# Designing an antibody against a GST C-terminal domain-containing protein

The target is a GST C-terminal domain-containing protein from Ktedonobacteraceae.

Target sequence (residues named without a prefix): MIMNRDNPSDPLTAFNAIVDQFLRECCTLGEQYTIEDSLLFANFHAYWKHITADTSYPALLGQFRVALTQRKFHATGGKRPTWHGITLR

Starting antibody Fv (heavy chain H: and light chain L:, each numbered sequentially): VH: QVQLVQSGAEVKKPGASVKLSCKASGYTFTGYLMHWVRQAPGQSLEWLGWIYPGNGETQYSQKFQDRVTITRDTSARTSYMELSSLRSGDTAVYFCAREPSFAQPGYLAYWGKGTLVTVSS VL: DIQMTQSPDSLAVSLGERATINCKSSQSLSYYYDDLYFLAWYQQKPGQPPKVLIYWTSNRYSGVPDRFSASGSGTDFTLTISSLQAADVAVYYCHQSTPDTDTFGQGTKVEIK

In silico complex, binder last:
Amino acid sequence: MIMNRDNPSDPLTAFNAIVDQFLRECCTLGEQYTIEDSLLFANFHAYWKHITADTSYPALLGQFRVALTQRKFHATGGKRPTWHGITLR
Amino acid sequence: QVQLVQSGAEVKKPGASVKLSCKASGYTFTGYLMHWVRQAPGQSLEWLGWIYPGNGETQYSQKFQDRVTITRDTSARTSYMELSSLRSGDTAVYFCAREPSFAQPGYLAYWGKGTLVTVSS
Amino acid sequence: DIQMTQSPDSLAVSLGERATINCKSSQSLSYYYDDLYFLAWYQQKPGQPPKVLIYWTSNRYSGVPDRFSASGSGTDFTLTISSLQAADVAVYYCHQSTPDTDTFGQGTKVEIK
């Protein structure tokens, strides 16, 4: 389990650290993998709640999508976007 | 600077088809969902469907799925909506509208001015 | 197949008074787990396209005055205009967006009493 150990004043730094931890602990990377955004986000959100105990932070979707895009994952499709290069363990 | 420019008014007879256009500028056309919504005079907004111009994926309202086709031409940055087997109840203003971003889905921030389609004998 | 029902259909309110519009869905609007709802409110004046006021249940869109606020969860959603102005005479629509469909409410006409 990785929380924001430094308790930094920058919430975005803490958010990105938890994203990195989630990817490392809960995901499998590889060119052949795909996963629906809704399923991946639901698992990230559960992980976020477990790590931070913060149940009041439900509007993470946009931040999560930006964080994955910044790490060079890409999603395709309309309202049911599919991430490429990643899936859940 | 986002602009959605719609084609001009159409007059059609029952049984005909109409194909309307929505030309986009000021953004990367392939990256954003485009919706089509209509409104009969004095009536509610009705959602017709959306297209993801990046791959052409569509979804249609159940009410219209047998008669509506939404397409795009990525080189022209234009979406098209075709409605077939027209009837007088299809008289309406037809709007195209765009969601604000991939990160902020689920609402229509940018709207075209609409195209009036009149269906009469 | 989600139905969105607004109430009332029309509403006459004195200048400076509070206007309240309700929107009810036929089923829960959860898109992701927990209380994330893609529920929006639009204002439309005659001869114009709709303009978004509220997104994701309660967030005001850029440039929308503070007198507009909104809340809700599950199936019940509310738009409030805290002090009605002449410029607020319009038809107001709620709109839900789920992966399977988008649906508008039938609209609520707001007039000055």
């Amino acid at each position: 389990m990785i929380m924001n150990r430094d308790n930094p004043s920058d919430p975005l730094t803490a958010f990105n650290a938890i994203v990195d931890q989630f990817l490392r602990e809960c995901c499998t990377l590889g060119e052949q993998y795909t996963i629906e955004d809704s399923l991946l986000f639901a698992n990230f959100h559960a992980y976020w709640k477990h790590i931070t105990a913060d149940t009041s932070y439900p509007a993470l979707l946009g931040q999560f999508r930006v964080a994955l895009t910044q790490r060079k994952f890409h999603a395709t499709g309309g309202k049911r976007p599919t991430w490429h290069g990643i899936t859940l363990r | 600077q986002v602009q959605l420019v719609q084609s001009g008014a159409e007059v059609k007879k029952p049984g005909a088809s109409v194909k309307l256009s929505c030309k986009a500028s000021g953004y990367t056309f392939t990256g954003y969902l485009m919706h089509w919504v209509r409104q009969a005079p004095g009536q509610s907004l009705e959602w017709l469907g959306w297209i993801y111009p990046g791959n052409g994926e569509t979804q249609y309202s159940q009410k219209f799925q047998d008669r509506v086709t939404i397409t795009r031409d990525t080189s022209a940055r234009t979406s098209y909506m075709e409605l077939s087997s027209l009837r007088s109840g299809d008289t309406a203003v037809y709007f195209c509208a765009r969601e604000p971003s991939f990160a902020q889905p689920g609402y229509l921030a940018y709207w075209g001015k609409g195209t009036l389609v009149t269906v009469s004998s | 197949d989600i139905q969105m029902t607004q109430s009332p259909d029309s509403l006459a309110v004195s200048l400076g008074e509070r206007a309240t519009i309700n929107c009810k869905s036929s089923q829960s609007l959860s898109y992701y787990y927990d209380d994330l709802y893609f529920l929006a409110w639009y204002q439309q004046k005659p001869g114009q396209p709709p303009k978004v006021l509220i997104y994701w249940t309660s967030n005001r869109y850029s440039g929308v005055p503070d007198r507009f606020s909104a809340s809700g969860s599950g199936t019940d959603f509310t738009l409030t205009i805290s002090s009605l102005q002449a410029a607020d005479v319009a038809v107001y629509y709620c709109h839900q967006s789920t992966p399977d469909t988008d649906t508008f409410g039938q609209g609520t006409k707001v007039e000055i009493k």

Every structure and every shift in binding described here comes from computation rather than measurement.

## The Lys79 loop and the helix around Phe41

Q: In the opening round, what do H:L33A and L:T101A do?

A: The pair is computed to be unfavorable, so the starting design remains the current lead. H:Leu33 in CDR-H1 rests against Gly78 and Lys79, whereas alanine only grazes Gly78. Position L:101 merely brushes Lys79 either way, making the shortened heavy-chain side chain the likelier cause.

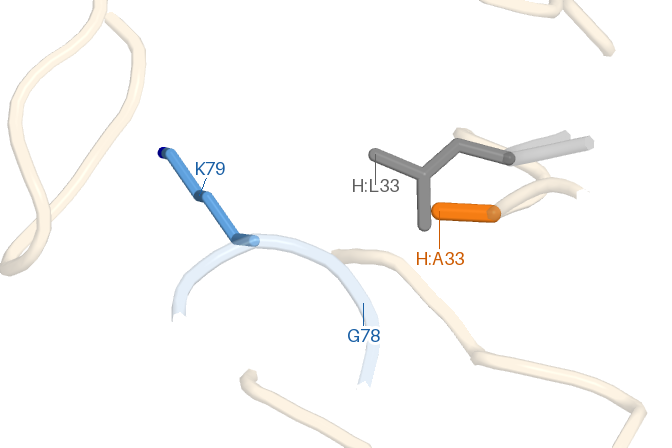
H:L33A beside Gly78 and Lys79, with the old side chain gray, the new one orange and target residues blue. In every panel, a dashed line is a polar contact in that particular model; only those that persist from model to model count as bonds in the text.

Q: How does the design respond to H:G54E with L:Y33F?

A: This round is computed to be favorable, and it becomes the current lead. L:Tyr33 in CDR-L1 packs against Ala42, while phenylalanine also reaches Phe41 and His45. Dropping the hydroxyl plausibly lets the ring settle onto this largely nonpolar patch. H:Glu54 hardly meets Thr76, but H:Glu99 gains a salt bridge to Lys79, so the credit may be shared.

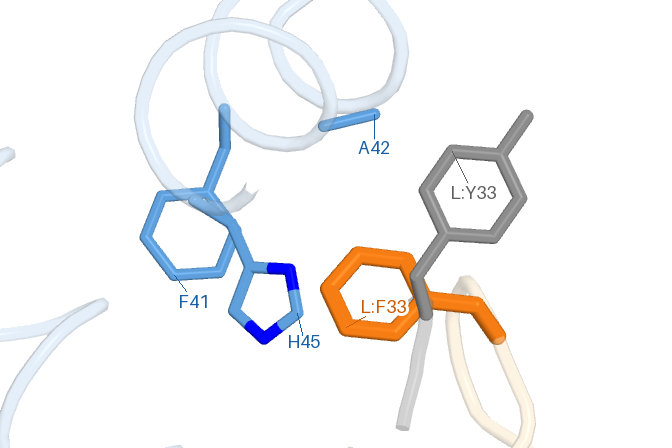
L:Y33F with Phe41, Ala42 and His45.

Q: What about H:L108F, L:F33Y and L:L36I?

A: Together they are computed to be unfavorable. The restored tyrosine loses hold of Phe41, Ala42 and His45, and isoleucine gives up the packing of L:Leu36 against Phe41, Tyr57 and Pro58. Position H:108 stays clear of the target. Weaker CDR-L1 packing probably matters, though the H:Glu99 salt bridge disappears too.

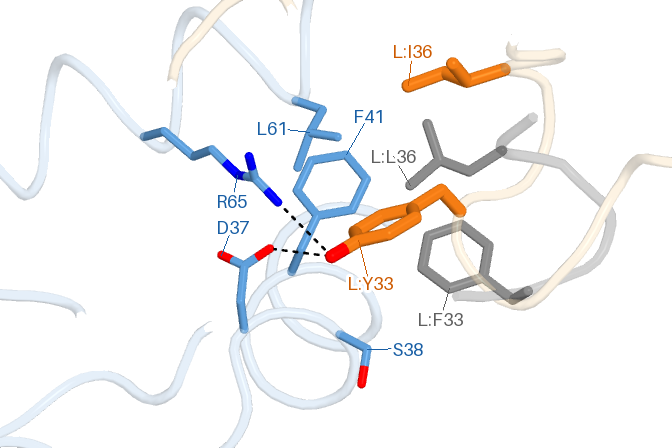
L:F33Y and L:L36I near Asp37, Ser38, Phe41, Leu61 and Arg65, with the old binder laid onto the new pose.

Q: What comes of pairing H:E99N with L:F33L?

A: The prediction is unfavorable. Leucine keeps the phenylalanine's partners and adds Tyr57, but neutral H:Asn99 in CDR-H3 cannot form a salt bridge with Lys79. Packing on Pro58 also slips. The lost charge is one possible explanation, though neither change is tested alone.

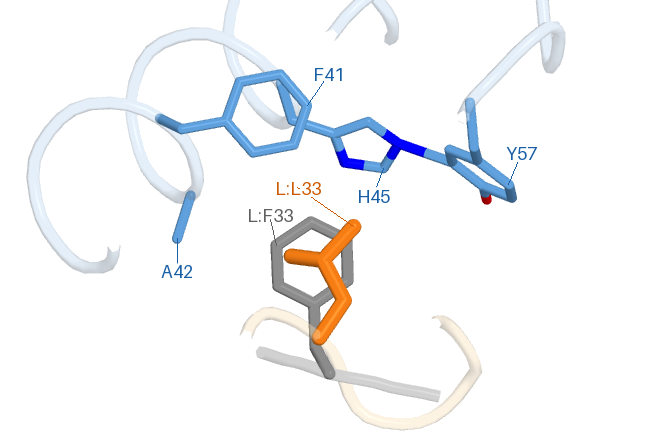
L:F33L among Phe41, Ala42, His45 and Tyr57.

## Around Leu61 and Arg65

Q: Where do H:Y32V, L:D35G and L:L36F take the design?

A: They are computed to be favorable, and all three enter the current lead. L:Phe36 trades leucine's contacts with Phe41, Tyr57 and Pro58 for Leu61, a natural hydrophobic partner. L:Gly35 drops the aspartate's contact with Tyr57, and position H:32 remains off the target. H:Pro105 now packs against Leu61 and Arg65, so better coverage of this helix may explain the gain. The H:Glu99 salt bridge vanishes, suggesting it is dispensable.

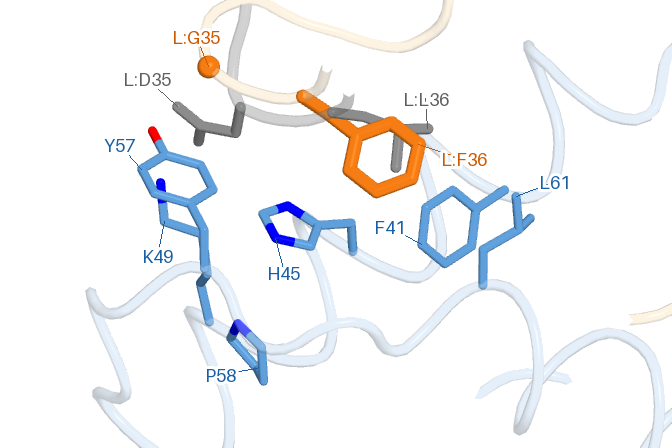
L:L36F and L:D35G near Phe41, Tyr57, Pro58 and Leu61.

Q: What happens with H:P105W, L:Y32T, L:D34M and L:S97Y?

A: The set is computed to be strongly unfavorable. No reliable pose emerges, so the new contacts are unknown. In the current lead, L:Tyr32 hydrogen-bonds to Asp37 and Arg65, L:Ser97 bonds to Lys79, and H:Pro105 lies against Leu61 and Arg65; L:Asp34 has no stable partner. Replacing several contact residues with very differently sized ones may be more than the interface can absorb.

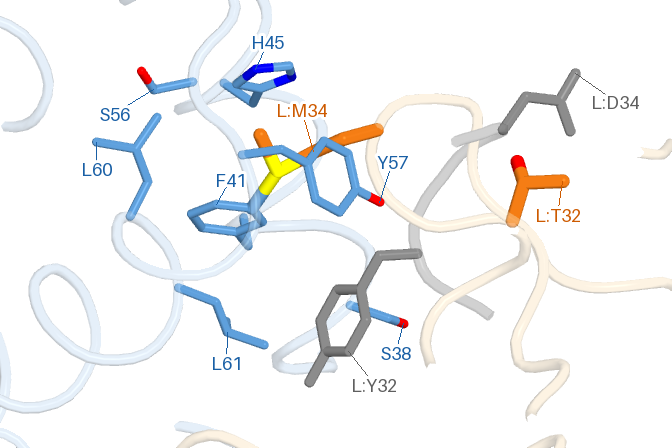
L:Y32T and L:D34M near Ser38, Phe41, His45, Tyr57 and Leu61.

Q: How do H:A103L, L:D34A and L:P99G fare?

A: The computed effect is unfavorable by a wide margin. H:Ala103 sits against Gly62, and leucine extends to Arg65 and Val66. In CDR-L3, glycine exchanges the proline's packing on Arg80 for a backbone hydrogen bond to Lys79, while position L:34 stays out of contact. The contacts do not explain so large a drop, though crowding near Gly62 or a floppier CDR-L3 could contribute.

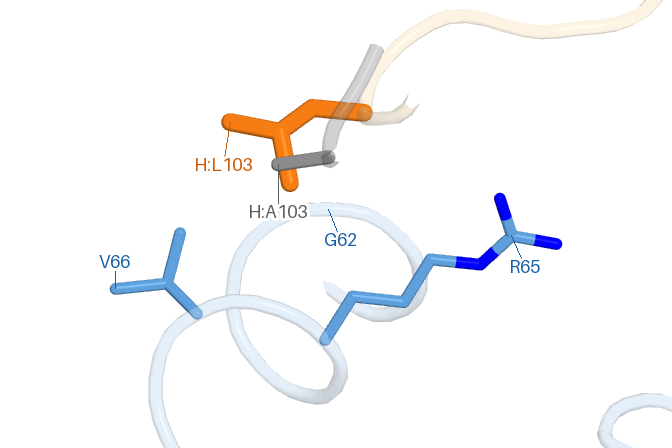
H:A103L against Gly62, Arg65 and Val66.

## The pocket between Arg65 and Trp83, and its neighbors

Q: What follows from H:Y52T, H:F102W, H:A103H and L:P99W?

A: This combination is computed to be unfavorable. Tryptophan keeps the packing of H:Phe102 against Arg65, Ala75, Pro81 and Trp83, along with its backbone bond to Arg65. However, H:Thr52 in CDR-H2 loses Gly77, H:His103 leaves Gly62 for Arg65 and Val66, and L:Trp99 only skims Lys79 and Arg80. Poorer fit against the exposed backbone of those glycines is a plausible cost.

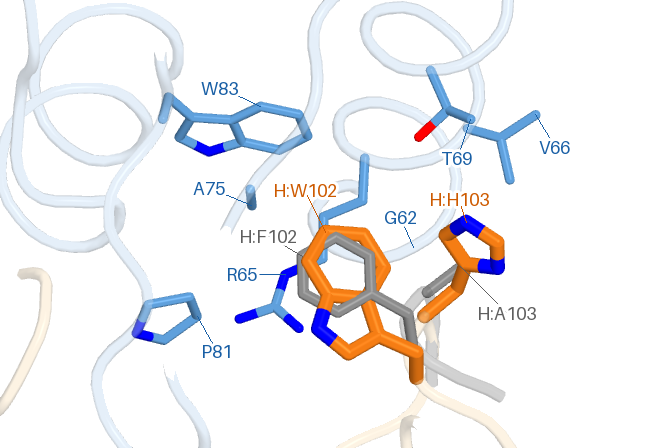
H:F102W and H:A103H with Gly62, Arg65, Val66, Ala75, Pro81 and Trp83.

Q: And H:Q104N, L:Y32W, L:N59M and L:P99S?

A: These come out as unfavorable in the calculation. Tryptophan at L:32 keeps only Ser38, forfeiting the tyrosine's hydrogen bonds to Asp37 and Arg65 and its packing on Asp37, Phe41 and Leu61. That seems to outweigh L:Met59 reaching Pro58 and L:Ser99 swapping Arg80 packing for a backbone bond to Lys79. H:Asn104 loses only a glancing contact with Gly62.

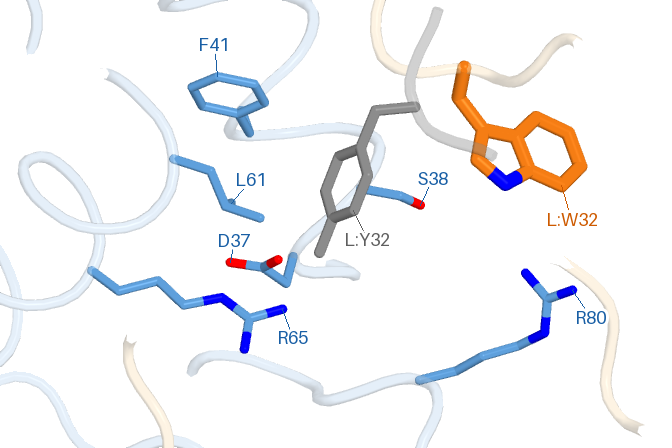
L:Y32W near Asp37, Ser38, Phe41, Leu61 and Arg65.

Q: What is the effect of H:F102W alongside L:F38R and L:T98S?

A: A large unfavorable effect is computed. Arginine replaces a ring that packs on Leu61 and puts positive charge near Arg65, where repulsion is likely. The pose shifts, H:Trp102 misses Pro81, and L:Tyr32 lets go of Asp37. L:Ser98 keeps the backbone bond to Lys79, making it the least likely cause.

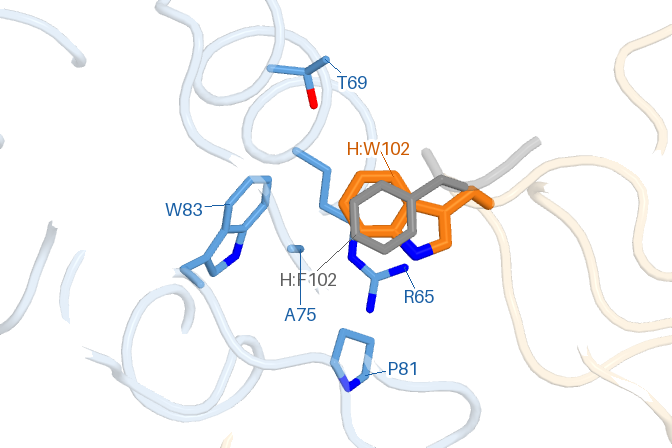
H:F102W with Arg65, Thr69, Ala75, Pro81 and Trp83.

Q: How do H:Y52F and H:F102I play out?

A: The two are computed to be highly unfavorable. H:Phe52 still covers Gly77 and Gly78. H:Ile102 retains the backbone bond to Arg65 but loses its packing against Arg65, Ala75, Pro81 and Trp83. The likely reason is that a shorter, branched side chain cannot fill this pocket as a flat ring does.

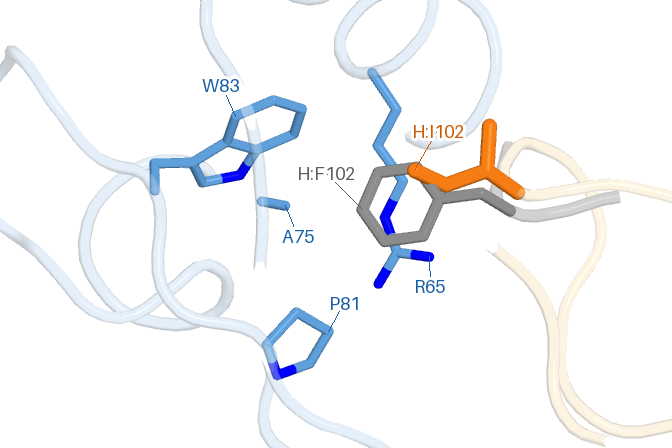
H:F102I beside Arg65, Ala75, Pro81 and Trp83.

## CDR-L3 along Lys79 and Arg80

Q: What does a round of H:N55D, H:P100K, H:Y107S and L:P99W bring?

A: The result is computed to be favorable, and all four changes join the current lead. L:Trp99 replaces proline's Arg80 packing with a backbone bond to Lys79, and L:Ser97 takes over another from L:Thr98. Yet glycine and serine at L:99 made the same exchange in unfavorable rounds, and tryptophan appeared in one too. Position H:55 only grazes Gly77, and H:100 and H:107 stay off the target, so the contacts leave this gain unexplained.

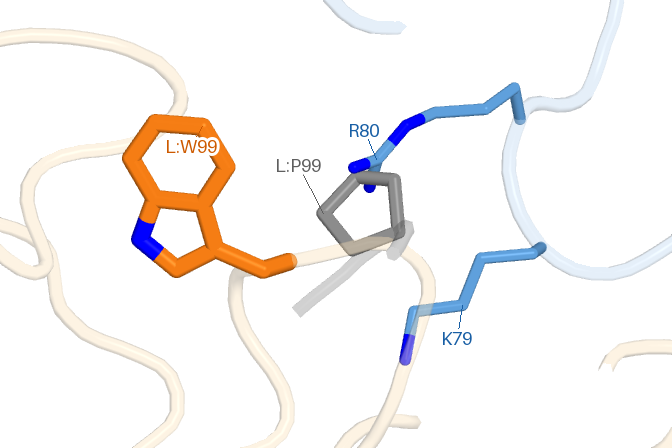
L:P99W next to Lys79 and Arg80.

Q: What if L:N59T is combined with L:D102K?

A: The computed outcome is sharply unfavorable. L:Asp102 forms a salt bridge with Lys79, and lysine puts a like charge there instead. L:Ser97 also loses a hydrogen bond to Lys79. Since L:Thr59 gives up only a faint touch on Pro58, the charge reversal is the probable cause.

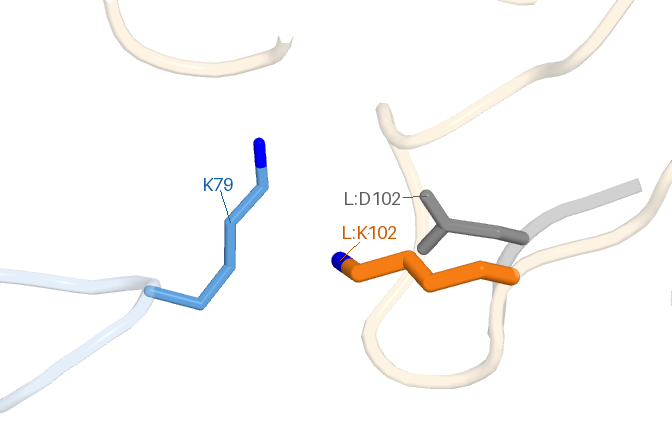
L:D102K beside Lys79.

## CDR-L1 and CDR-H3 on the helices

Q: What do H:P105Q, H:S107F, L:F33Y and L:G35Y do together?

A: They are computed to be unfavorable. H:Gln105 trades packing on Leu61 and Arg65 for hydrogen bonds to Arg65 and the backbone of Gly78 and Lys79. L:Tyr35 gains His45 and Tyr57, but L:Tyr33 leaves Phe41 and His45, and position H:107 still touches nothing steadily. The new contacts apparently fail to repay the lost packing.

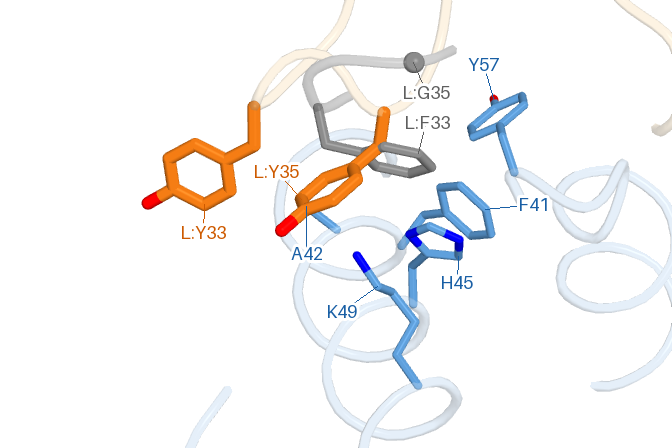
L:F33Y and L:G35Y near Phe41, Ala42, His45 and Tyr57.

Q: How about L:F33E with L:F36M?

A: Unfavorable is the computed verdict. Methionine keeps Leu61 and adds Pro58, but glutamate loses the ring's hold on Phe41 and His45. A charged side chain probably prefers water to this patch.

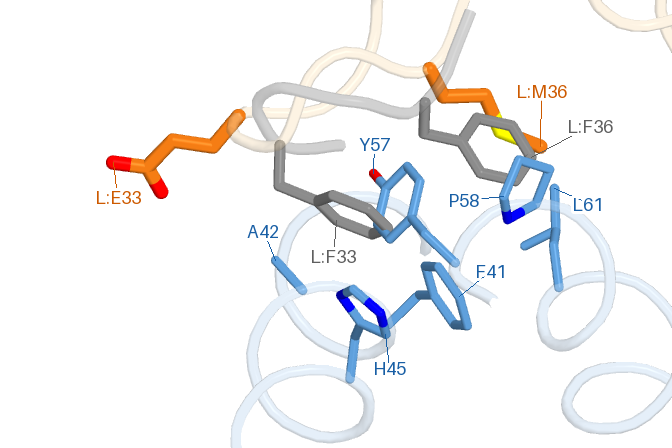
L:F36M and L:F33E around Phe41, His45, Pro58 and Leu61.

Q: What results from H:D55N, L:Y32F and L:F33P?

A: The trio is computed to be unfavorable. Without a hydroxyl, L:Phe32 cannot hydrogen-bond to Asp37 and Arg65, and it packs only on Ser38 and Tyr57. L:Pro33 abandons Phe41 and His45, while position H:55 still just brushes Gly77. A new salt bridge from L:Asp34 to Lys49 evidently does not compensate.

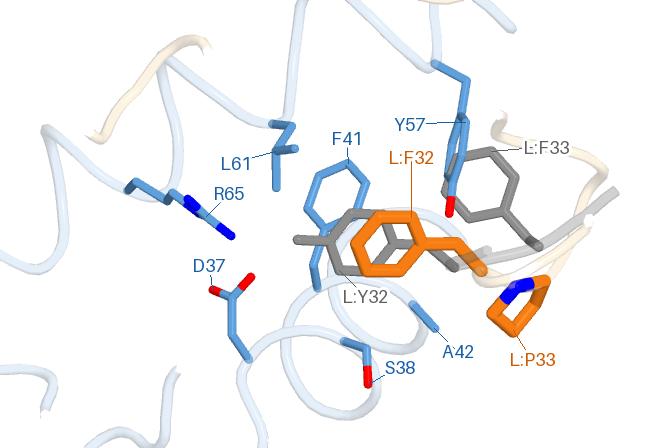
L:Y32F and L:F33P near Asp37, Ser38, Phe41, Tyr57 and Arg65.

Q: How does the design take H:P105Y and L:S58R?

A: The changes are computed to be very unfavorable. H:Tyr105 keeps proline's packing on Leu61 and Arg65 and adds a hydrogen bond to Arg65, but L:Tyr32 loses its own bond to that arginine. The bulkier ring may disturb this network. L:Arg58, previously out of contact as serine, only grazes Tyr57, though it adds positive charge.

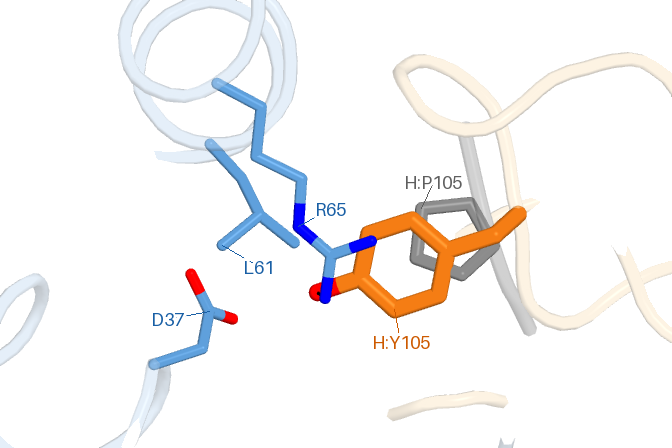
H:P105Y with Asp37, Leu61 and Arg65.

## What this target wants

The best design is the current lead from round 12, carrying H:Y32V, H:G54E, H:N55D, H:P100K, H:Y107S, L:Y33F, L:D35G, L:L36F and L:P99W. It is computed to be far more favorable than the start, with a confidently predicted interface.

Its sequence is: VH: QVQLVQSGAEVKKPGASVKLSCKASGYTFTGVLMHWVRQAPGQSLEWLGWIYPEDGETQYSQKFQDRVTITRDTSARTSYMELSSLRSGDTAVYFCAREKSFAQPGSLAYWGKGTLVTVSS VL: DIQMTQSPDSLAVSLGERATINCKSSQSLSYYFDGFYFLAWYQQKPGQPPKVLIYWTSNRYSGVPDRFSASGSGTDFTLTISSLQAADVAVYYCHQSTWDTDTFGQGTKVEIK

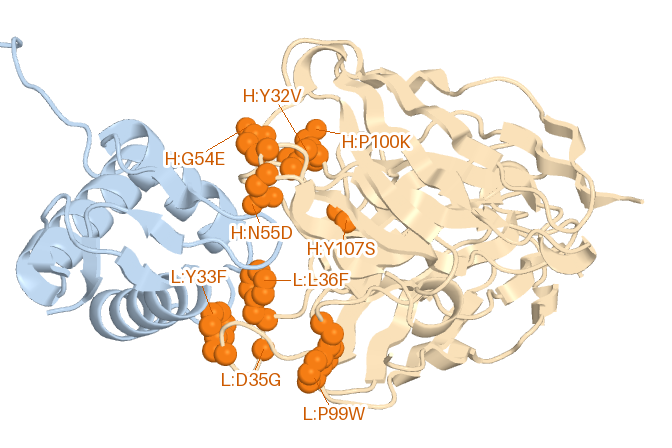
The whole final complex, with the target pale blue, the binder pale orange and side chains that differ from the start as orange spheres.

Because changes came in groups, each preference is an inference. The predictions favor an aromatic ring at H:102, preferably phenylalanine, in the pocket of Arg65, Ala75, Pro81 and Trp83. They favor tyrosine at L:32, whose hydroxyl links Asp37 and Arg65, but phenylalanine at L:33, against Phe41 and His45. Leu61 suits nonpolar cover from L:Phe36, L:Phe38, L:Trp56 and H:Pro105, while Gly62 suits the small H:Ala103.

Along the loop from Gly77 to Arg80, the predictions favor packing from H:Leu33, H:Trp50 and H:Tyr52, backbone hydrogen bonds from CDR-L3, and acidic partners: L:Asp102 for Lys79 and L:Asp100 for Arg80.

They disfavor positive charge near Lys79 or Arg65, larger side chains at H:103 and H:105, and any new contact gained by disturbing L:Tyr32 or pulling L:Phe33 off its patch.